# A nanobody against a proteasome alpha-type subunit

The target is a protein from Apansporoblastina that contains a proteasome alpha-type subunit domain. The sequence used here may cover only that domain.

Target: MFLDPEKSLNLFSSKGKLTQCDNALKAALNSALSLGCSSNDGAVIMSCKSLSSLVDKKNYHKVFQVCPSIGVTYSGLQPDFRAQLVVAQRICQDYFDVYWRFPYLDVFINEFCLSVQEFSQKGGLRPFGTFLIFCGETKNGPCCYQMDPSGSFKQVELVTAGKNYEEAIKFLEKRRENLDDNIVNGVNVLKEFEGR

The binder is a nanobody (VHH) of 123 residues.

Starting design: QVQLQESGGGLVQAGGSLRLSCAASGRTESLKAMGWFRQAPGKEREFVTAIRFPGGRKNYADSVKGRFTISRDNAKNTAYLQMNSLKPEDTAVYYCAGRDESKRPGYPPEIYWGQGTQVTVSS

This is the structural model for those sequences.
């Protein structure tokens, strides 16, 4: 009887990687482009709608509200993201039930990452095939966070995920400025890869 | 749909006590919590305390914990705020608040506000 470590457990391999999370990340990075960008005057998230002409684009969304003060977008598997969105919204609602206000983004991120880490670390559960990008306010101002399939998160001023993310981040790095510029340059990047 | 009526505000010397009342009327069967906020001149309205109706769980702002007590009378749909060991910095307009259950996760529920009652603590 053989245990297949890549199927049964999130094991540390001889190469120092968590193999199931690496595969989930690769799947997320092969999907439609999403981005997040922050500056002193604001934060923005955007996503590319990669839909055929037969789909009603008005009813297909990739940017969602977690609560009034926190937005999220993703690259990767839509069904996985929808499951994560339900958990995220519940976390914020539970917080509101106690404090009568919604959490700052950094407070939310610390609670939410535990749900993702539980999935990535338990045998018999696959990691979510999503790369998440959040925006919102902290006590120290607007910011963005990224979160990979393992639940590892990082505060970022600029992040891209999905197809062509490396080219997208190179374009935006050179042009990152205030909120208005970041919005315009972000839209231009998304148009370059969506439908030109 | 829900109306809230505060009473019990007034002037009190530092170290004294006051008891505020808030009676809820109208469609009160939807209420899941009641609480108190306050607003001092030049400041934003701040949370003081709340009580959840199922289970009776209470929550207090750090600035009032140990001095203030929230309670309710289920039969009368009335919440009470007992304020002890009052300090001049407790001077504010106190607002009763009630909320129903949120219809959608991640969205704020409907919050109902009273007109407010002045509490003044002299030194």
């Amino acid at each position: 009887m053989f245990l297949d470590p890549e199927k049964s457990l999130n094991l540390f391999s001889s190469k120092g990687k968590l193999t199931q999370c690496d595969n989930a990340l690769k799947a997320a990075l092969n999907s439609a482009l999403s981005l997040g960008c922050s500056s002193n005057d604001g934060a923005v998230i955007m996503s590319c709608k990669s839909l055929s002409s037969l789909v009603d684009k008005k009813n297909y969304h990739k940017v969602f509200q977690v609560c009034p003060s926190i937005g999220v977008t993703y690259s990767g598997l839509q069904p996985d993201f929808r499951a994560q969105l339900v958990v995220a919204q519940r976390i914020c609602q539970d917080y509101f039930d106690v404090y009568w206000r919604f959490p700052y983004l950094d407070v939310f991120i610390n609670e939410f990452c535990l749900s993702v880490q539980e999935f990535s670390q338990k045998g018999g559960l696959r990691p979510f095939g999503t790369f998440l990008i959040f925006c919102g306010e902290t006590k120290n101002g607007p910011c963005c966070y990224q979160m990979d399939p393992s639940g590892s998160f990082k505060q970022v001023e600029l992040v891209t995920a999905g197809k062509n993310y490396e080219e997208a981040i190179k374009f935006l790095e050179k042009r990152r400025e205030n909120l208005d510029d970041n919005i315009v340059n972000g839209v231009n990047v998304l148009k370059e890869f969506e439908g030109r | 749909q829900v109306q809230l009526q505060e009473s019990g505000g007034g002037l009190v010397q530092a170290g004294g006590s006051l008891r505020l009342s808030c009676a809820a009327s109208g469609r009160t069967e939807s209420l899941k919590a009641m609480g108190w906020f306050r607003q001092a001149p030049g400041k934003e309205r701040e949370f003081v305390t709340a009580i959840r109706f199922p289970g009776g769980r209470k929550n207090y702002a750090d600035s009032v914990k140990g001095r203030f007590t929230i309670s309710r009378d289920n039969a009368k749909n009335t919440a009470y705020l007992q304020m002890n060991s009052l300090k001049p910095e407790d001077t504010a307009v106190y607002y009763c608040a009630g909320r129903d259950e949120s219809k959608r996760p991640g969205y704020p529920p409907e919050i109902y506000w009273g007109q407010g009652t002045q509490v003044t603590v002299s030194s």

Residues are numbered sequentially along each chain, not by an antibody scheme. Every structure and binding change described here is a computational prediction, not an experimental observation.

The site on the target takes in a helical stretch from Val86 to Tyr99, the loop residues Trp100 and Phe102, and strand residues Gln65 to Cys67, followed by Pro68. At the start, the binder's Ala33, Phe37, Phe47, Ala50, Ala97 and Arg99 surround the target's Trp100, while binder residues 105 to 109 in CDR3 reach across the site. Each design is built on the current lead and compared with it, and the starting design is the first lead.

## The CDR1 and CDR3 loops

After Ala33Val + Arg99Ala, the binder is predicted to hold the target far more loosely than the current lead does. In the lead, Ala33 in CDR1 and Arg99 in CDR3 both lie against the target's Trp100, and Arg99 also forms a salt bridge and a backbone hydrogen bond with the target's Asp97. The variant has no reliable pose, so its contacts are unknown. Valine may crowd the tryptophan, and alanine cannot replace arginine's reach, but the two effects cannot be separated. Neither change is kept.

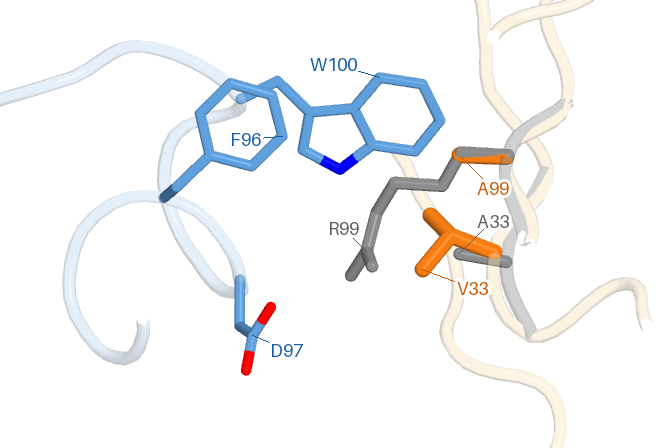
Arg99Ala + Ala33Val laid onto the earlier design's pose near target Phe96, Asp97 and Trp100, with old side chains in gray, new ones in orange and target residues in blue. Each close-up shows one of several predicted models, with close polar atoms joined by dashes; some don't hold up in repeat predictions, and the text doesn't count them.

Pro105Leu appears, in the model, to improve binding. The binder's Pro105 in CDR3 meets only the target's Gln89, whereas leucine rests against Gln89, Arg90 and Gln93. These polar residues have hydrocarbon stems, and a longer nonpolar side chain probably covers more of them. This design becomes the current lead.

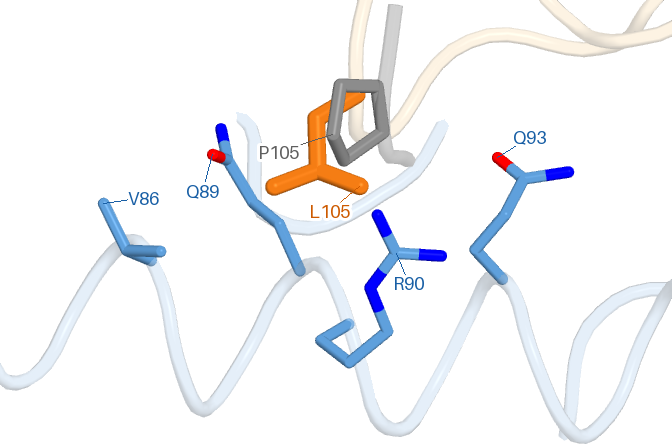
Pro105Leu with target Val86, Gln89, Arg90 and Gln93.

Our model estimates that Glu29Ser leaves binding about the same. This CDR1 position has no lasting contact with the target as either glutamate or serine, which likely explains why losing the charge matters little. The lead keeps Glu29.

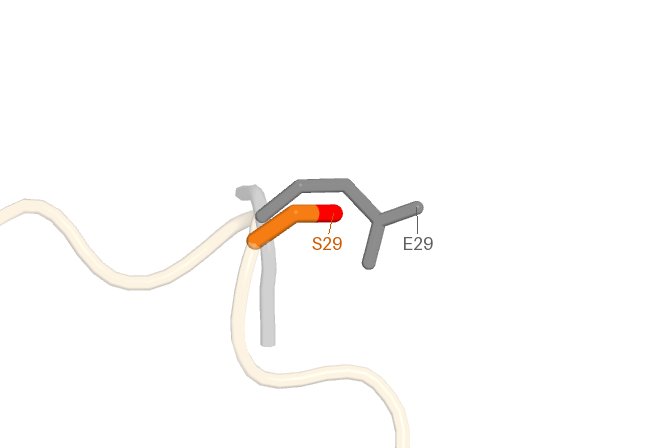
Glu29Ser, with no target residue close enough to be drawn.

With Leu105Val + Tyr107His, predicted affinity decreases sharply. Both changes are in CDR3. The shorter valine retains the target's Gln89 but lets go of Arg90 and Gln93. Tyrosine lay against the target's Gln65, while histidine only grazes Gln65 and Gln93. The loss at binder position 105 fits the idea that leucine's reach is useful, although the share of each change is unknown. The lead stands.

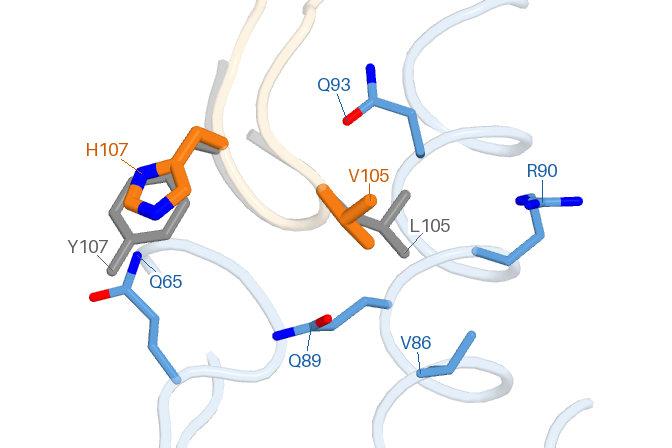
Leu105Val + Tyr107His with target Gln65, Val86, Gln89, Arg90 and Gln93.

The expected effect of Ala97Met + Tyr107Leu is that binding gets much weaker. In the lead's CDR3, Ala97 sits against the target's Trp100 and Tyr107 against its Gln65. The model cannot place the variant with confidence. A long methionine may take up room that the tryptophan needs, but a contribution from the leucine cannot be excluded. Both changes are dropped.

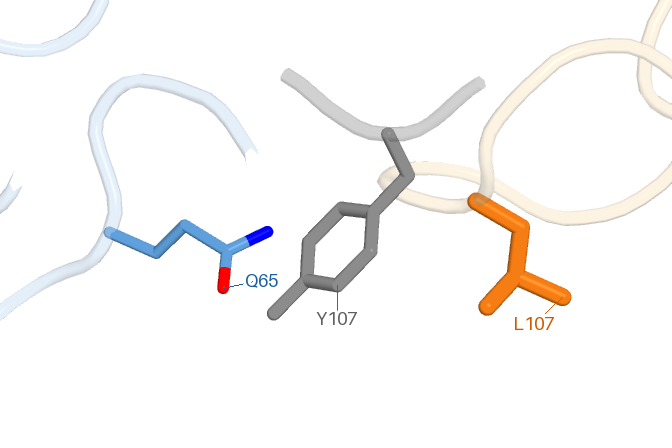
Tyr107Leu laid onto the earlier design's pose beside target Gln65.

## Around the target's Asp97

After Arg99His, the binder is predicted to grip the target more tightly than the current lead does. This CDR3 position gives up its salt bridge and backbone hydrogen bond with the target's Asp97, and the histidine ring instead nestles against Phe96, Asp97 and Trp100. CDR2 also gains contacts: the binder's Arg52, Arg57 and Asn59 settle against the target's Asp97, Val98 and Tyr99, respectively. A compact ring seems to suit this aromatic corner and may let the neighboring loop sit closer. This design becomes the lead.

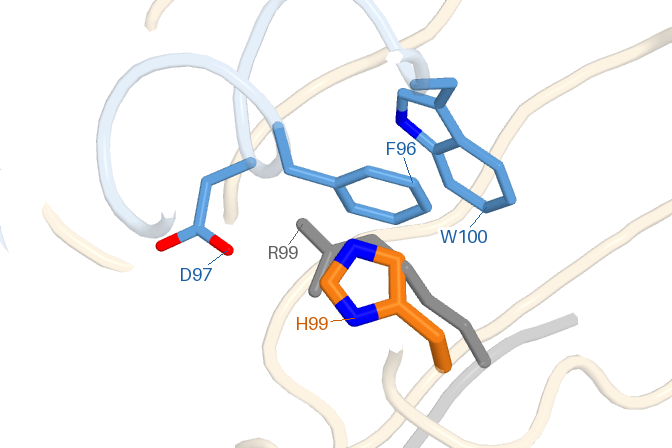
Arg99His with target Phe96, Asp97 and Trp100.

Lys32Arg + Ser102Ala appears to improve computed binding. Lys32 in CDR1 only brushes the target's Asp97. Arginine lies along that residue and forms salt bridges with both Asp94 and Asp97, despite coming near the target's positive Arg90. The binder's Ala33 gains contact with Asp97 too. In CDR3, position 102 skims the target's Gln93 before and after. Arginine's broad charged tip, able to span two carboxylates, is the likelier source of the gain, though this pair does not isolate it. Both changes enter the lead.

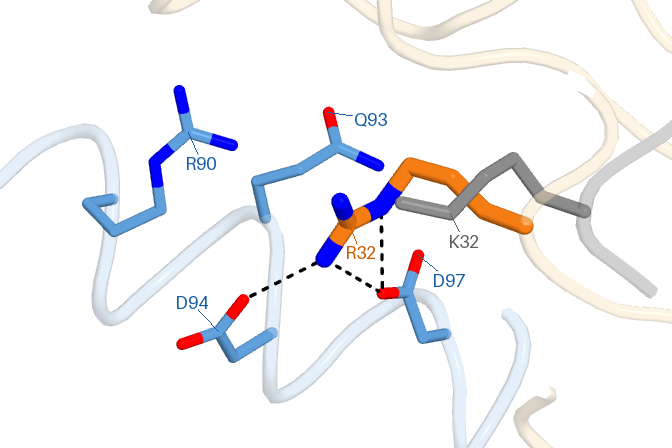
Lys32Arg with target Arg90, Gln93, Asp94 and Asp97.

## CDR2 and the neighboring CDR3 positions

Our model estimates that Ala50Phe + Ile111Thr greatly diminishes binding. Ala50 in CDR2 and Ile111 in CDR3 both line the pocket for the target's Trp100, and the variant yields no dependable pose. Phenylalanine could fill space that the tryptophan occupies, while threonine makes a nonpolar wall smaller and more polar. Either could be responsible, and neither is carried forward.

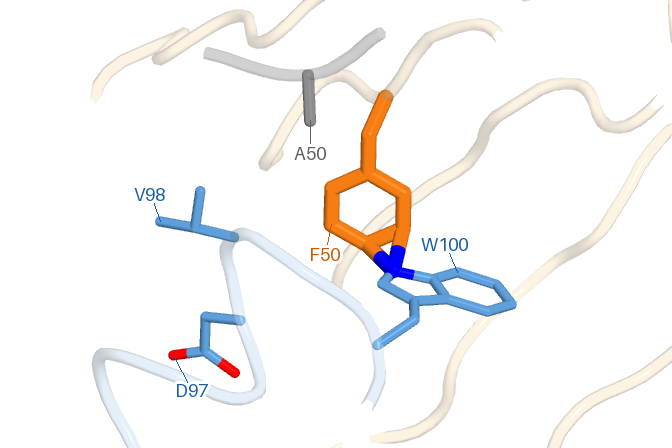
Ala50Phe with target Asp97, Val98 and Trp100.

With Arg52Asp + Asp100Thr, predicted affinity stays roughly where it is. In the lead, Arg52 in CDR2 forms salt bridges with the target's Asp94 and Asp97 and touches Asp97 and Val98. Aspartate keeps only the contact with Asp97, now placing like charges together, and the binder's Arg57 loses a hydrogen bond to the target's Tyr99. Binder position 100 in CDR3 hardly meets the target's Gln93 in either form. The contacts suggest a penalty and do not explain its absence. The lead is unchanged.

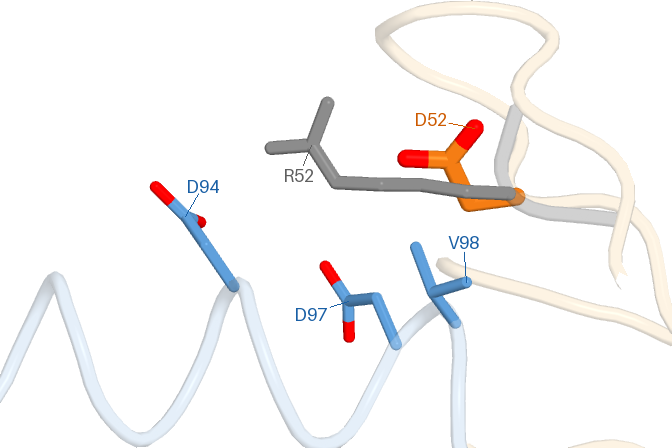
Arg52Asp with target Asp94, Asp97 and Val98.

## Binder positions 32 and 99

The expected effect of His99Arg is that binding gets weaker. Arginine restores the salt bridge and backbone hydrogen bond with the target's Asp97 and still touches Trp100, but the contact with Phe96 goes. The binder's Arg32 moves away from the target's Arg90, and loses its bridge to Asp94 and its close fit against Asp97. Binder Leu105 picks up contact with target Gln93. The two arginines may compete for the acidic patch, but histidine was also favored before Arg32 arrived, so its own fit probably matters. His99 stays.

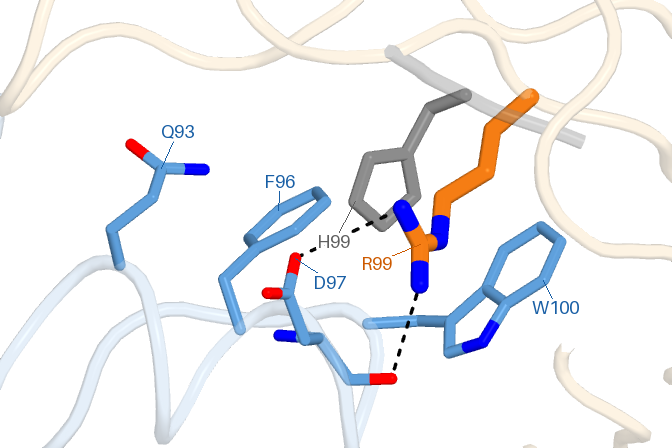
His99Arg with target Gln93, Phe96, Asp97 and Trp100.

After Arg32Gly + Ala102Gly, the binder is predicted to hold on far more loosely than the current lead does. Glycine at position 32 makes no steady contact, so that position's bridges to the target's Asp94 and Asp97 vanish. The binder's Ala33 also leaves the target's Asp97 and Trp100, and its Arg57 loses the hydrogen bond to target Tyr99. Binder position 102 still only skims the target's Gln93. The missing arginine is the likelier cause, though two glycines may also loosen the loops. Neither is kept.

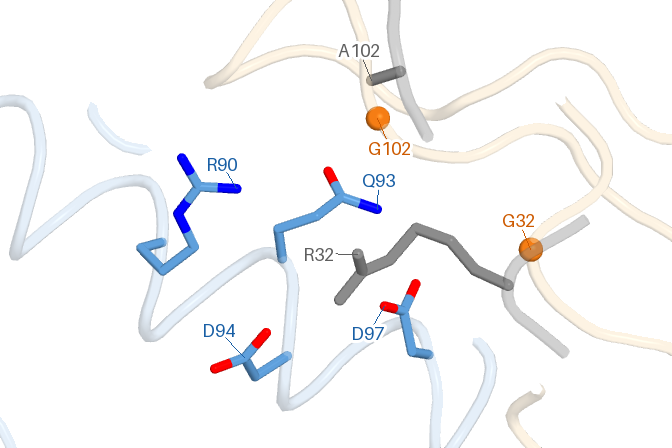
Arg32Gly + Ala102Gly with target Arg90, Gln93, Asp94 and Asp97.

His99Gly appears, in the model, to impair binding severely. Where the histidine ring met the target's Phe96, Asp97 and Trp100, glycine makes only a glancing contact with Trp100. The binder's Ile111 now reaches the target's Phe96, evidently without making up the loss. This single change suggests that histidine does more than remove an arginine: it fills a space that needs filling. The lead retains it.

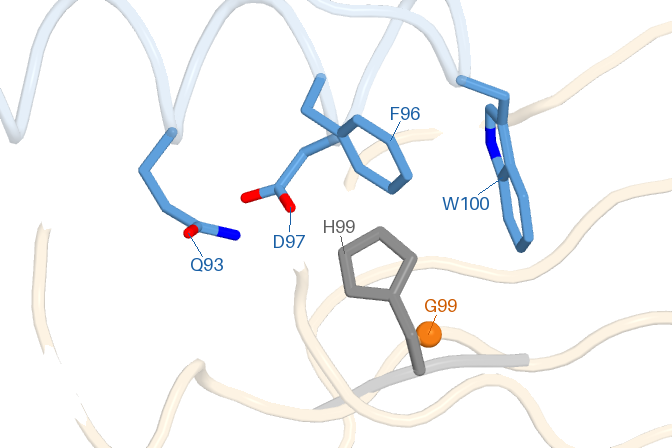
His99Gly with target Gln93, Phe96, Asp97 and Trp100.

## CDR3 beside the target's Gln65

Our model estimates that Gly106Ala + Tyr107Asp boosts binding. In the lead, the binder's Gly106 hydrogen bonds through its backbone to the target's Gln65, and Tyr107 leans on the same residue. In the variant, Ala106 takes over the close contact with Gln65, while the backbones of Asp107 and Leu105 each hydrogen bond to the target's Gln93. The gain may come from the loop settling differently, since the new bonds use the backbone and not aspartate's charge. Neither change can be credited alone, and both join the lead.

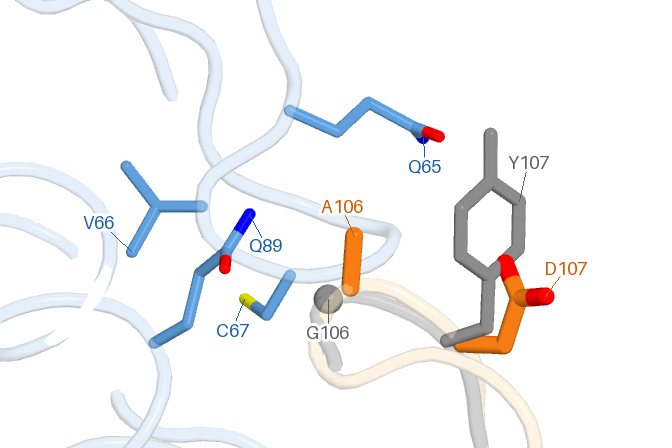
Gly106Ala + Tyr107Asp with target Gln65, Val66, Cys67 and Gln89.

## The acidic patch and the tryptophan pocket

With Arg32His, predicted affinity falls steeply. The shorter, mostly neutral histidine in CDR1 makes neither salt bridge to the target's Asp94 and Asp97, and scarcely reaches Asp97. The binder's Arg52 also loses its bridge to target Asp94 and its contact with Val98, and binder Arg57 loses its hydrogen bond to target Tyr99. This isolated change suggests that a long, positive side chain at position 32 both pairs with the acids and steadies CDR2. Arg32 stays.

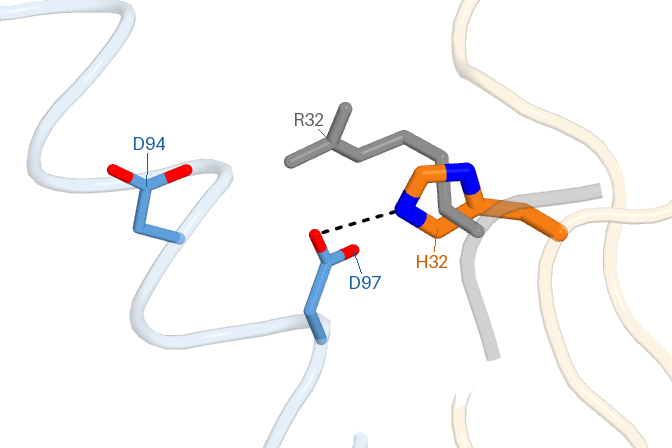
Arg32His with target Asp94 and Asp97.

The expected effect of Ala50Gly + Glu110Asp is that binding gets neither much stronger nor much weaker. Removing the methyl group at CDR2 position 50 leaves only a faint contact with the target's Trp100. Position 110 in CDR3 has no persistent target contact with either acid. The rest of the pocket seems able to hold the tryptophan without that methyl. The lead stands.

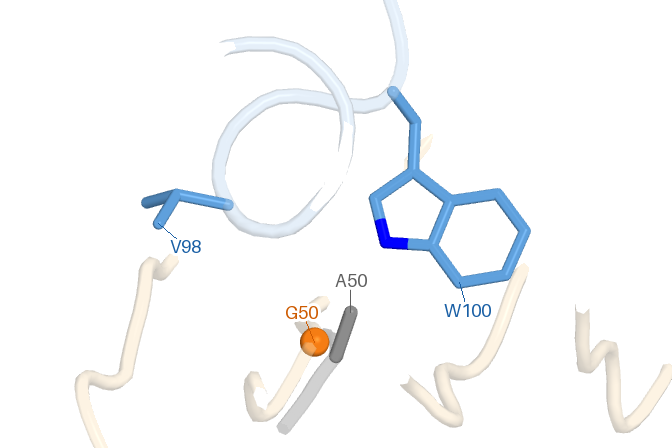
Ala50Gly with target Val98 and Trp100.

After Arg32Asn + His99Glu, the binder is predicted to hold the target far more loosely than the current lead does. The variant gives no trustworthy pose. Asparagine lacks the charge with which the binder's Arg32 bridges the target's Asp94 and Asp97. Glutamate replaces the ring that lay against the target's Phe96, Asp97 and Trp100, and would bring a negative charge toward the acidic patch. Both could plausibly hurt, and neither is kept.

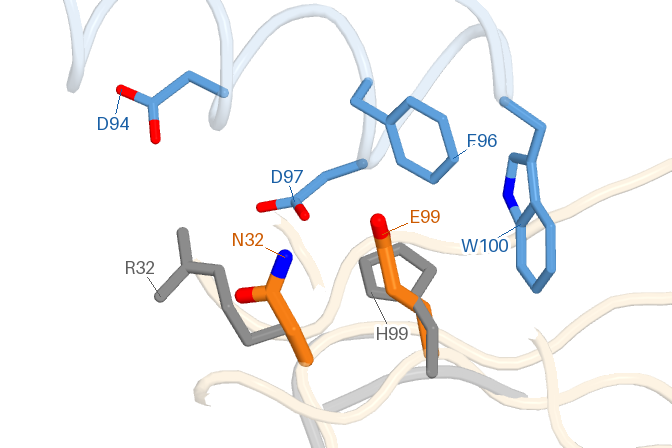
His99Glu + Arg32Asn laid onto the earlier design's pose near target Asp94, Phe96, Asp97 and Trp100.

## The interface as a whole

The best design overall carries Lys32Arg + Arg99His + Ser102Ala + Pro105Leu + Gly106Ala + Tyr107Asp. It is predicted to bind far better than the starting design, and its interface is modelled with confidence.

Final design: QVQLQESGGGLVQAGGSLRLSCAASGRTESLRAMGWFRQAPGKEREFVTAIRFPGGRKNYADSVKGRFTISRDNAKNTAYLQMNSLKPEDTAVYYCAGHDEAKRLADPPEIYWGQGTQVTVSS

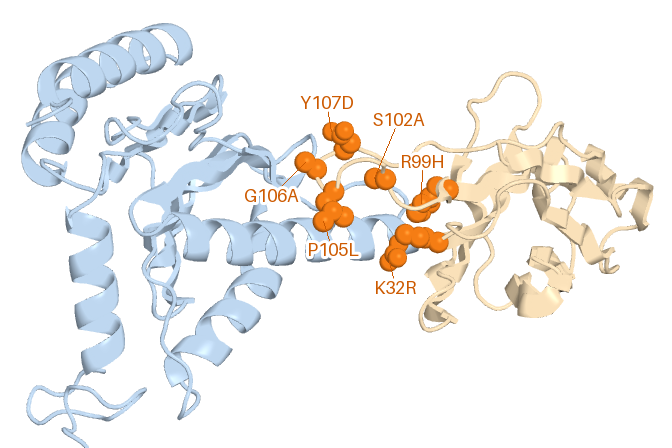
The whole final complex, with the target in pale blue, the binder in pale orange and the side chains that differ from the start as orange spheres.

The predictions favor a roomy, largely nonpolar pocket for the target's Trp100, lined by the binder's Ala33, Phe37, Phe47, Ala50, Ala97, His99 and Ile111. At binder position 99, histidine is preferred to both arginine and glycine, probably because its ring also fits against the target's Phe96. For the target's Asp94 and Asp97, the predictions favor arginine at binder position 32. The binder's Arg52 bridges the same acids, yet its charge can be reversed in a paired change at little predicted cost, so salt bridges are not all of equal value.

Along CDR3, the predictions favor leucine at position 105 against the target's Gln89, and the Ala106 and Asp107 pair, with backbone hydrogen bonds from the loop to the target's Gln93. The binder's Pro108 and Pro109 cover the target's Pro68, Phe102 and Phe96, and its Glu101 pairs with the target's Arg90, though none of these three binder residues is varied here. Binder positions 29, 100 and 110 look tolerant of the changes tried.

The predictions argue against a short or uncharged residue at binder position 32, an empty space at 99 and, less certainly, an acid at 99 or a shorter side chain at 105. They also caution against extra bulk at binder positions 33, 50 and 97: each enlargement comes with a second change, but every such design loses a reliable pose.